Fitting a minibinder to a TonB C-terminal domain

How does a small protein grip a surface where greasy side chains lie among charged ones, and where every polar group it covers must give up water? That is the problem posed by our target, a TonB C-terminal domain-containing protein from Pseudoalteromonas. Every structure and every shift in binding here comes from prediction, with nothing measured.

The target: MKTYFSLSIAAFALLAGCSQLPNTSTSNSTDALDLRDNKNAAEQLWTLKHATKPIYPKAALIAKQTGCARFVITIDNQGNTIDIRFVESFPEGLFVDVSRESLKSWQWQASTSNSESQAIIRTVQLDYFMKEAVNIDAAKAFCTI

The starting binder, 73 residues long: QEEEEGEEETFYFVTSLQLKNGKALVWLAPIPLTKKQEEGDDETVEFEAEQKEVEGDPWDLAPELFEELEEQQ

Predicted complex (target, then binder):
């Protein structure tokens, strides 16, 4: 009878703390002024400075669909677009993902009347038009606001 | 020159919400939808777009914007 193996070593235990990857500073959106019902005030505080163009979905082009997607966003005190929340769209779902991807890149500049860089919450809508869309009447009825 | 057959152009634009004083930001582009692109796996079509501001409701301006784009061809 032979016992052969014995102890393994205590490697060390100190559980490494998980190193947190990234943590720069977090935007503080809890003090954002809610301007969802007052786009004029929102536009007086923040002017769009940069945006990547949205992509027209290939399926929508092939099916000749026009439409829109509406979101609520927060513009933080650095002009970043954050907290993008879907509200509604027409046709359902078709333009949502492409719109959200574009919105992630939108950067805003505080207007001169916004010397404190007040963060806000506002609604934005992206509209998708193509020549000879087959659903233009329904889309116009939903997307005109 | 025998490759640009089957090419079909479709004009489109996308707008943001009105920016100031009833203006909207638009991206205008022709998109050539070829038979190859319709059958391909790509979810997007590459294109160059002109960014501009327009005054008014894009849902009412679309015909004029498409005509302008066609004249730039």
């Amino acid at each position: 009878m032979k016992t052969y193996f014995s102890l393994s070593i205590a490697a060390f235990a100190l559980l490494a703390g998980c190193s947190q990857l990234p943590n720069t500073s977090t935007s503080n959106s809890t003090d954002a002024l809610d301007l969802r019902d007052n786009k004029n005030a929102a536009e007086q505080l923040w002017t769009l400075k940069h945006a990547t163009k949205p992509i027209y979905p290939k399926a929508a082009l092939i099916a000749k669909q026009t439409g829109c997607a509406r979101f609520v966003i927060t513009i933080d005190n650095q002009g970043n677009t954050i907290d993008i929340r879907f509200v509604e769209s027409f046709p359902e779902g078709l333009f949502v993902d492409v719109s959200r991807e574009s919105l992630k890149s939108w950067q805003w500049q505080a207007s001169t009347s916004n010397s404190e860089s007040q963060a806000i919450i506002r609604t934005v809508q992206l509209d998708y038009f193509m020549k000879e869309a087959v659903n233009i009447d329904a889309a116009k009825a939903f997307c005109t606001i | 020159q025998e490759e640009e057959e089957g090419e079909e152009e479709t004009f489109y634009f996308v707008t943001s919400l009105q920016l100031k004083n009833g203006k909207a930001l638009v991206w205008l582009a022709p998109i050539p939808l070829t038979k190859k692109q319709e059958e391909g796996d790509d979810e997007t079509v590459e294109f160059e777009a002109e960014q501009k501001e327009v005054e008014g409701d894009p849902w009412d301006l679309a015909p004029e914007l498409f005509e302008e784009l066609e004249e730039q061809q």

Each design makes a few swaps in the current lead, and they carry forward only if that design takes its place.

What does V14F/S16A do to predicted binding? It strengthens it greatly, making this the current lead. In the binder's first strand, Val14 and Ser16 hardly reached the target. Now Phe14 rests on target Phe129, and binder residues 12, 14 and 16 form backbone hydrogen bonds with target Lys131, Phe129 and Asp127. Together, the swaps seem to let two strands pair.

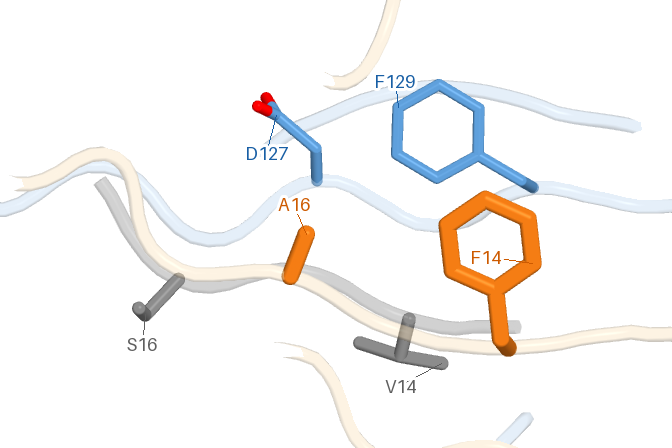
V14F/S16A beside target Asp127 and Phe129, with old side chains overlaid in gray, new ones in orange and target residues in blue. The close-ups each come from a single predicted structure, whose polar contacts are dashed; the discussion ignores those that don't recur across predictions.

In what direction, if any, does T15Y/N21V/E43Y move modelled binding? Downward. Tyr15 keeps threonine's contacts with target Pro54 and Tyr128 and adds hydrogen bonds, while loop residue Val21 engages target Asn40. But binder positions 43 and 20 lose hydrogen bonds to target Lys58 and Glu43, which may outweigh those gains.

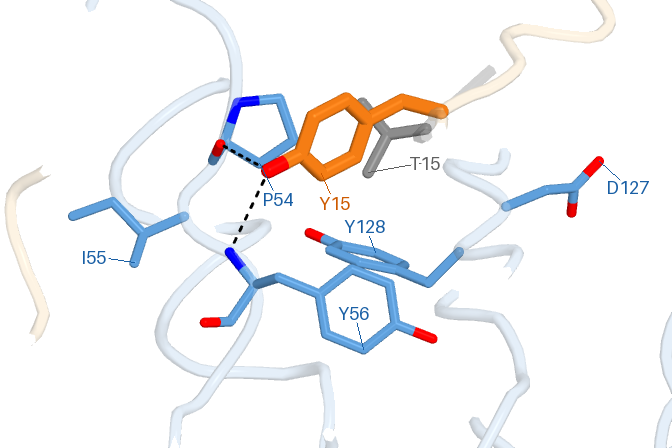
T15Y near target Pro54, Tyr56 and Tyr128.

Is the binder expected to bind better with L19R/W27E/A49S? No, far worse. Arg19 gains a salt bridge to target Asp127, and Ser49 a hydrogen bond to target Lys53. In the second strand, however, Glu27 abandons tryptophan's contacts with target Pro54 and Trp106. The polar links probably cannot repay that lost nonpolar cover.

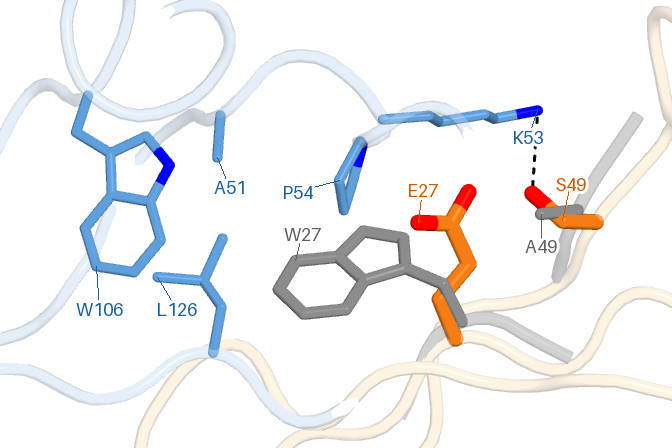
W27E/A49S near target Lys53, Pro54 and Trp106.

Does F14A/F66M damage computed binding? It does, badly. Both positions still touch target Phe129, and position 14 keeps its backbone bond. Perhaps two aromatic rings enclose that target ring better than a methyl group and a flexible methionine can.

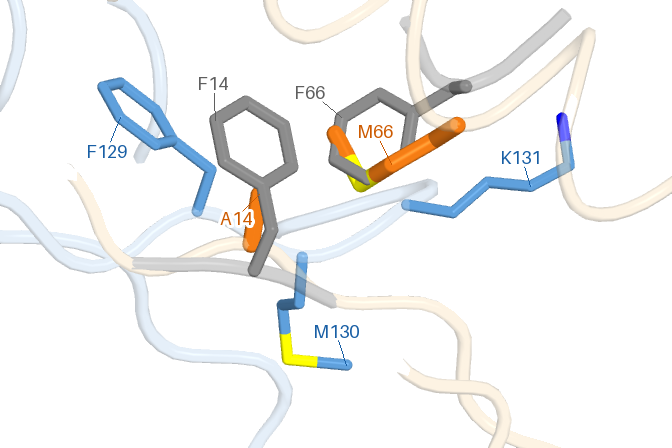
F14A/F66M beside target Phe129, Met130 and Lys131.

What does F13R/P58T do to predicted binding? It weakens it sharply. Arg13 inherits phenylalanine's target neighbors, Tyr56, Leu61 and Met130, plausibly an uncomfortably greasy place for a charge. In the binder's third helix, Thr58 meets target Phe129 as proline did.

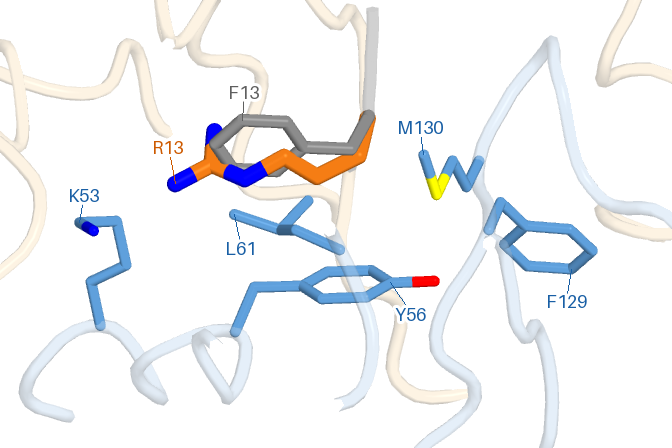
F13R among target Tyr56, Leu61 and Met130.

Which way, if any, does E9M/F14Y/D42T move modelled binding? Steeply downward. Met9 forfeits a salt bridge to target Lys64, while loop position 42 still only grazes target Lys58. Tyr14 preserves the contacts with target Phe129, so we cannot single out its added hydroxyl.

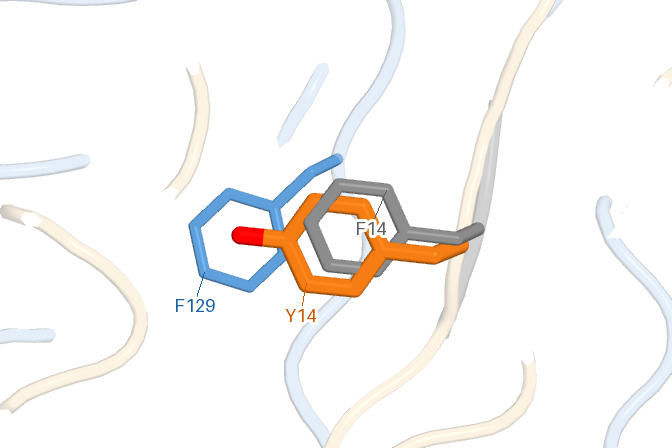
F14Y beside target Phe129.

Should we expect better binding with T15W/A16E? No, much worse. Trp15 leaves target Tyr128 and reaches toward Leu48 and Trp106. Glu16 gives up alanine's backbone bond to target Asp127 and sets one negative charge beside another. Repulsion and bulk may both disturb the strand pairing.

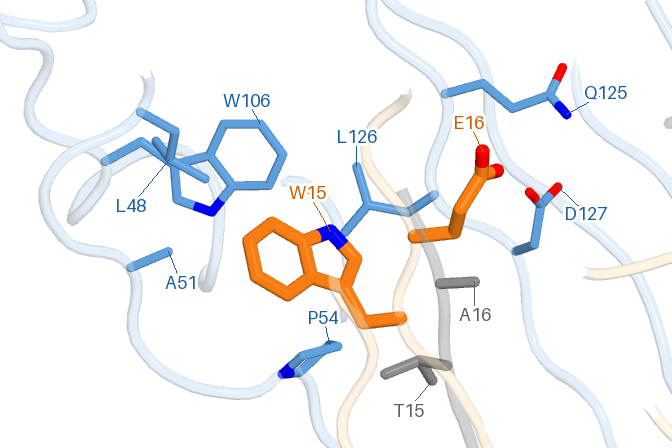
T15W/A16E near target Leu48, Trp106 and Asp127.

Does F13H/L25P/F47I harm predicted binding? It does, severely, and no reliable bound arrangement emerges. Previously, Phe13 lay against target Tyr56, Leu61 and Met130, and Phe47 against target Lys53 and Ile55. Proline, lacking a backbone NH, might disrupt the binder's second strand, but that is conjecture.

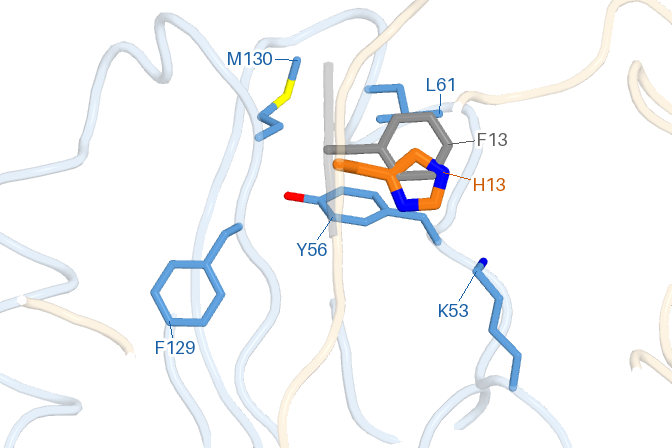
F13H with target Tyr56, Leu61 and Met130.

What does L19V/E39M/D41N do to computed binding? It weakens it greatly. The shorter Val19 draws back from target Glu43, and two binder acids at the fringe of target Lys58 disappear. Some packing is lost elsewhere, but the contacts do not readily explain so large a drop.

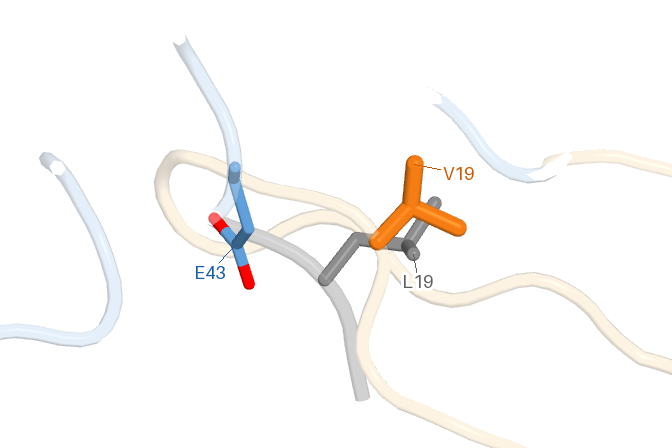
L19V beside target Glu43.

In what direction, if any, does Q18R/P58W shift predicted binding? Far downward. Arg18 turns a hydrogen bond with target Asp127 into a salt bridge and pairs with the backbone of target Gln125. Trp58 touches that same aspartate as well as target Phe129. These apparent gains leave the result unexplained.

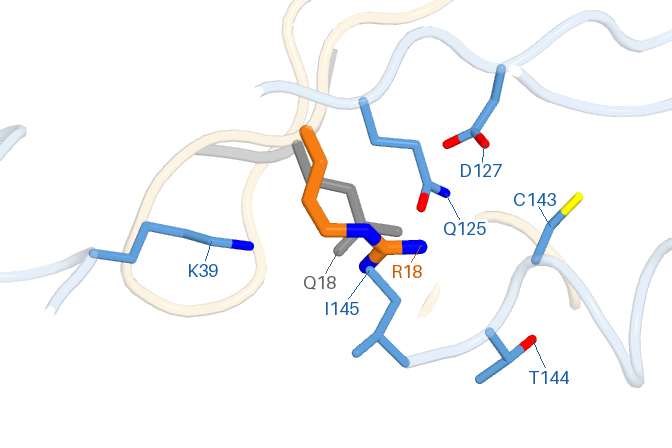
Q18R near target Gln125 and Asp127.

Is the binder predicted to bind better with T15V/E38I? Yes, far better, and this becomes the current lead. Val15, with a methyl replacing threonine's hydroxyl, adds target Leu126 to its neighbors. In the second helix, Glu38 had no lasting partner, whereas Ile38 lies against target Leu61 and Ile62 and bonds through its backbone to target Lys58. Better nonpolar matching is the likely reason.

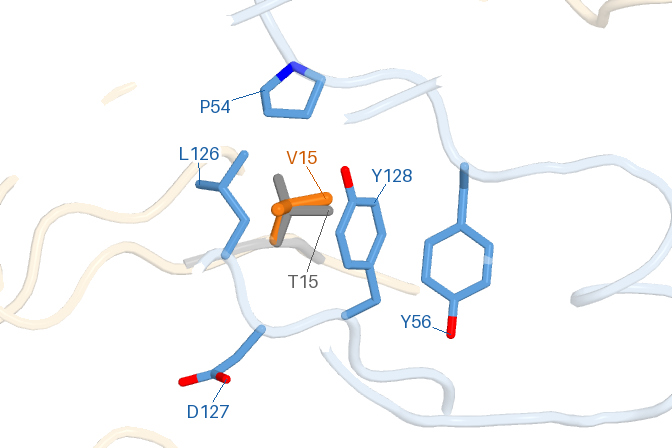
T15V among target Pro54, Leu126 and Tyr128.

Does F14W/D42Y damage modelled binding? It does, heavily. Trp14 retains the contacts with target Phe129. Tyr42 reaches target Tyr56 and Leu61, but binder positions 42 and 38 both lose backbone bonds to target Lys58. The larger rings may force an awkward adjustment.

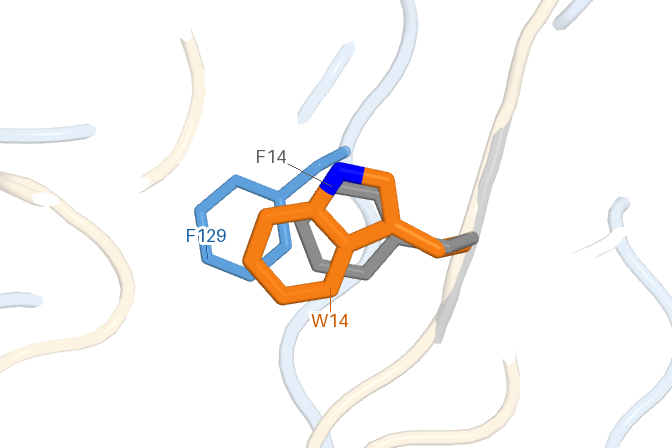
F14W beside target Phe129.

What does F13A/L17R do to predicted binding? Nothing notable, so the current lead stays. Ala13 lets go of target Leu61, which binder Ile31 picks up. Arg17 still touches target Trp106 and gains a salt bridge to target Glu43, but approaches target Arg122. Attraction and repulsion may roughly cancel.

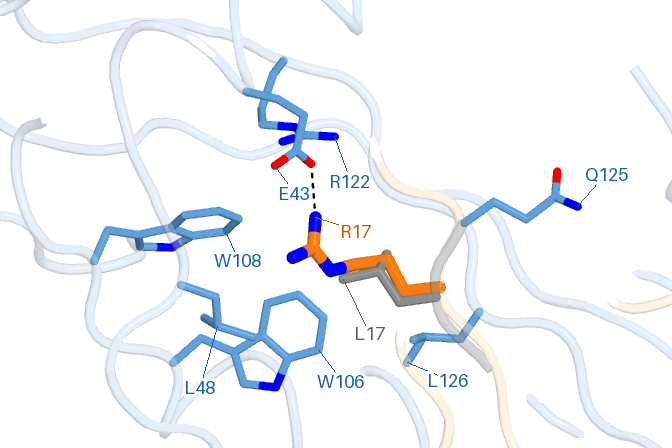
L17R near target Glu43, Trp106 and Arg122.

Which way, if any, does L17Y/V45A move computed binding? Downward. Tyr17 extends beyond target Trp106 to Leu48, Val124 and Arg122, while Ala45 nearly loses valine's contact with target Lys58. Binder Ile38 also loses its bond to that lysine, so loosening there may be the greater effect.

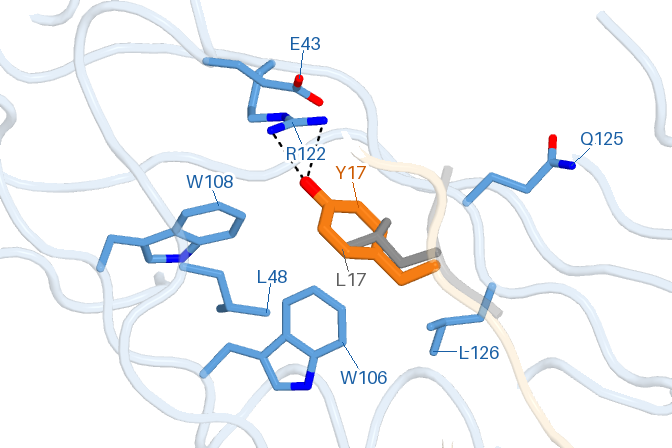
L17Y near target Leu48, Trp106 and Arg122.

Should the binder hold on better with F13V/V15T/W59Y? Yes, predicted binding improves, giving a new current lead. Val13 keeps target Tyr56 and Met130, while binder Ile31 takes up target Leu61. The restored Thr15 keeps valine's neighbors. In the third helix, Tyr59 covers less than tryptophan and hydrogen bonds to the backbone of target Ala139 instead of to Asp127. Smaller residues may settle more easily, though no swap earns the credit alone.

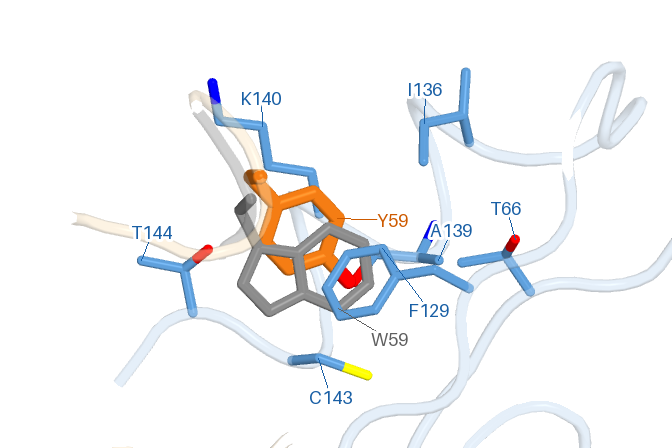
W59Y near target Phe129, Ile136, Ala139 and Lys140.

Does L19I/Y59W hurt modelled binding? It doesn't; binding is about the same, and the current lead stands. Position 19 remains at the margin, while Trp59 recovers its broader footprint and its bond to target Asp127. This suggests that either ring serves here.

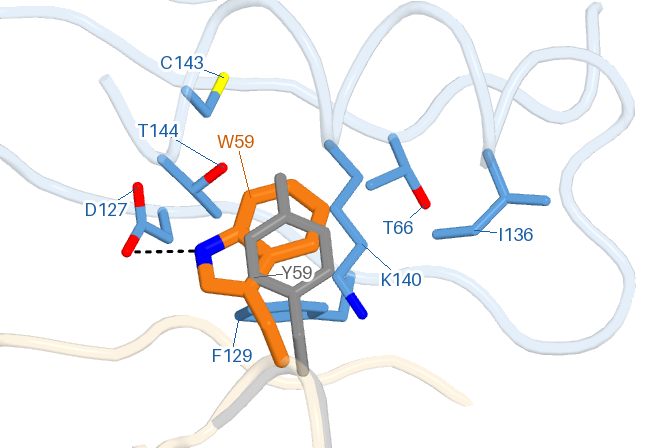
Y59W near target Thr66, Asp127 and Phe129.

What does I31K/F47D do to predicted binding? It weakens it drastically. Lys31 loses isoleucine's hold on target Leu61, and Asp47 exchanges aromatic packing against target Lys53 and Ile55 for a salt bridge to that lysine. Again, a charge pair seems poor payment for nonpolar contact.

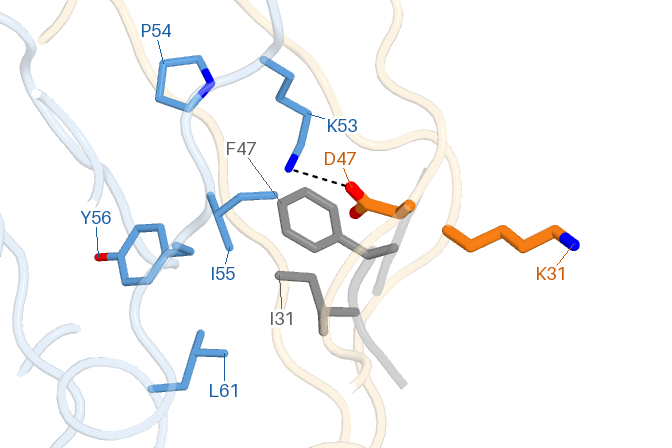
I31K/F47D near target Lys53, Ile55 and Leu61.

The best design overall comes from F13V/V15T/W59Y. It differs from the start by F13V/V14F/S16A/E38I/W59Y and is predicted to bind far better, with a confidently modelled interface.

Its sequence: QEEEEGEEETFYVFTALQLKNGKALVWLAPIPLTKKQIEGDDETVEFEAEQKEVEGDPYDLAPELFEELEEQQ

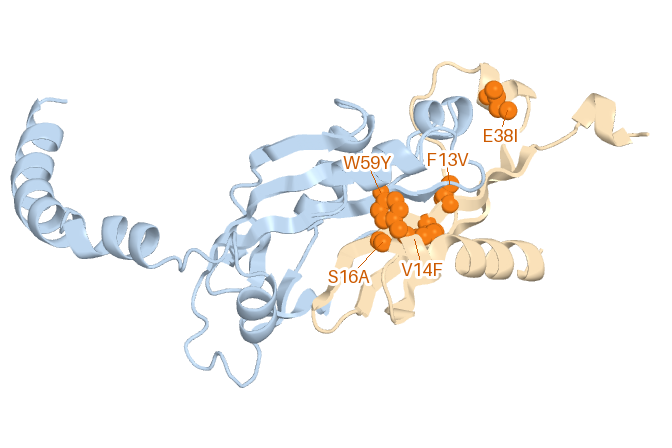
The final complex, with the target pale blue, the binder pale orange and side chains that differ from the start as orange spheres.

So what does this target want? The predictions favor a binder strand paired, backbone to backbone, with target Asp127, Phe129 and Lys131. Along that binder strand they favor phenylalanine at 14, alanine at 16, a compact threonine or valine at 15, and a nonpolar residue at 13 that need not be large.

Around the strand, they favor nonpolar cover: binder Pro58, Phe66 and tyrosine or tryptophan at 59 around target Phe129; binder Trp27 over target Pro54 and Trp106; binder Ile31 and Ile38 on target Leu61 and Ile62; and binder Phe47 along target Lys53 and Ile55. Backbone bonds to target Lys58 complete the grip.

Since the swaps came in groups, the warnings are inferences: avoid charge at binder positions 13, 27, 31 and 47, an acid facing target Asp127, and bulkier rings at binder positions 14, 15 and 58. In these predictions, an added salt bridge is no assurance of tighter binding, least of all when it costs packing.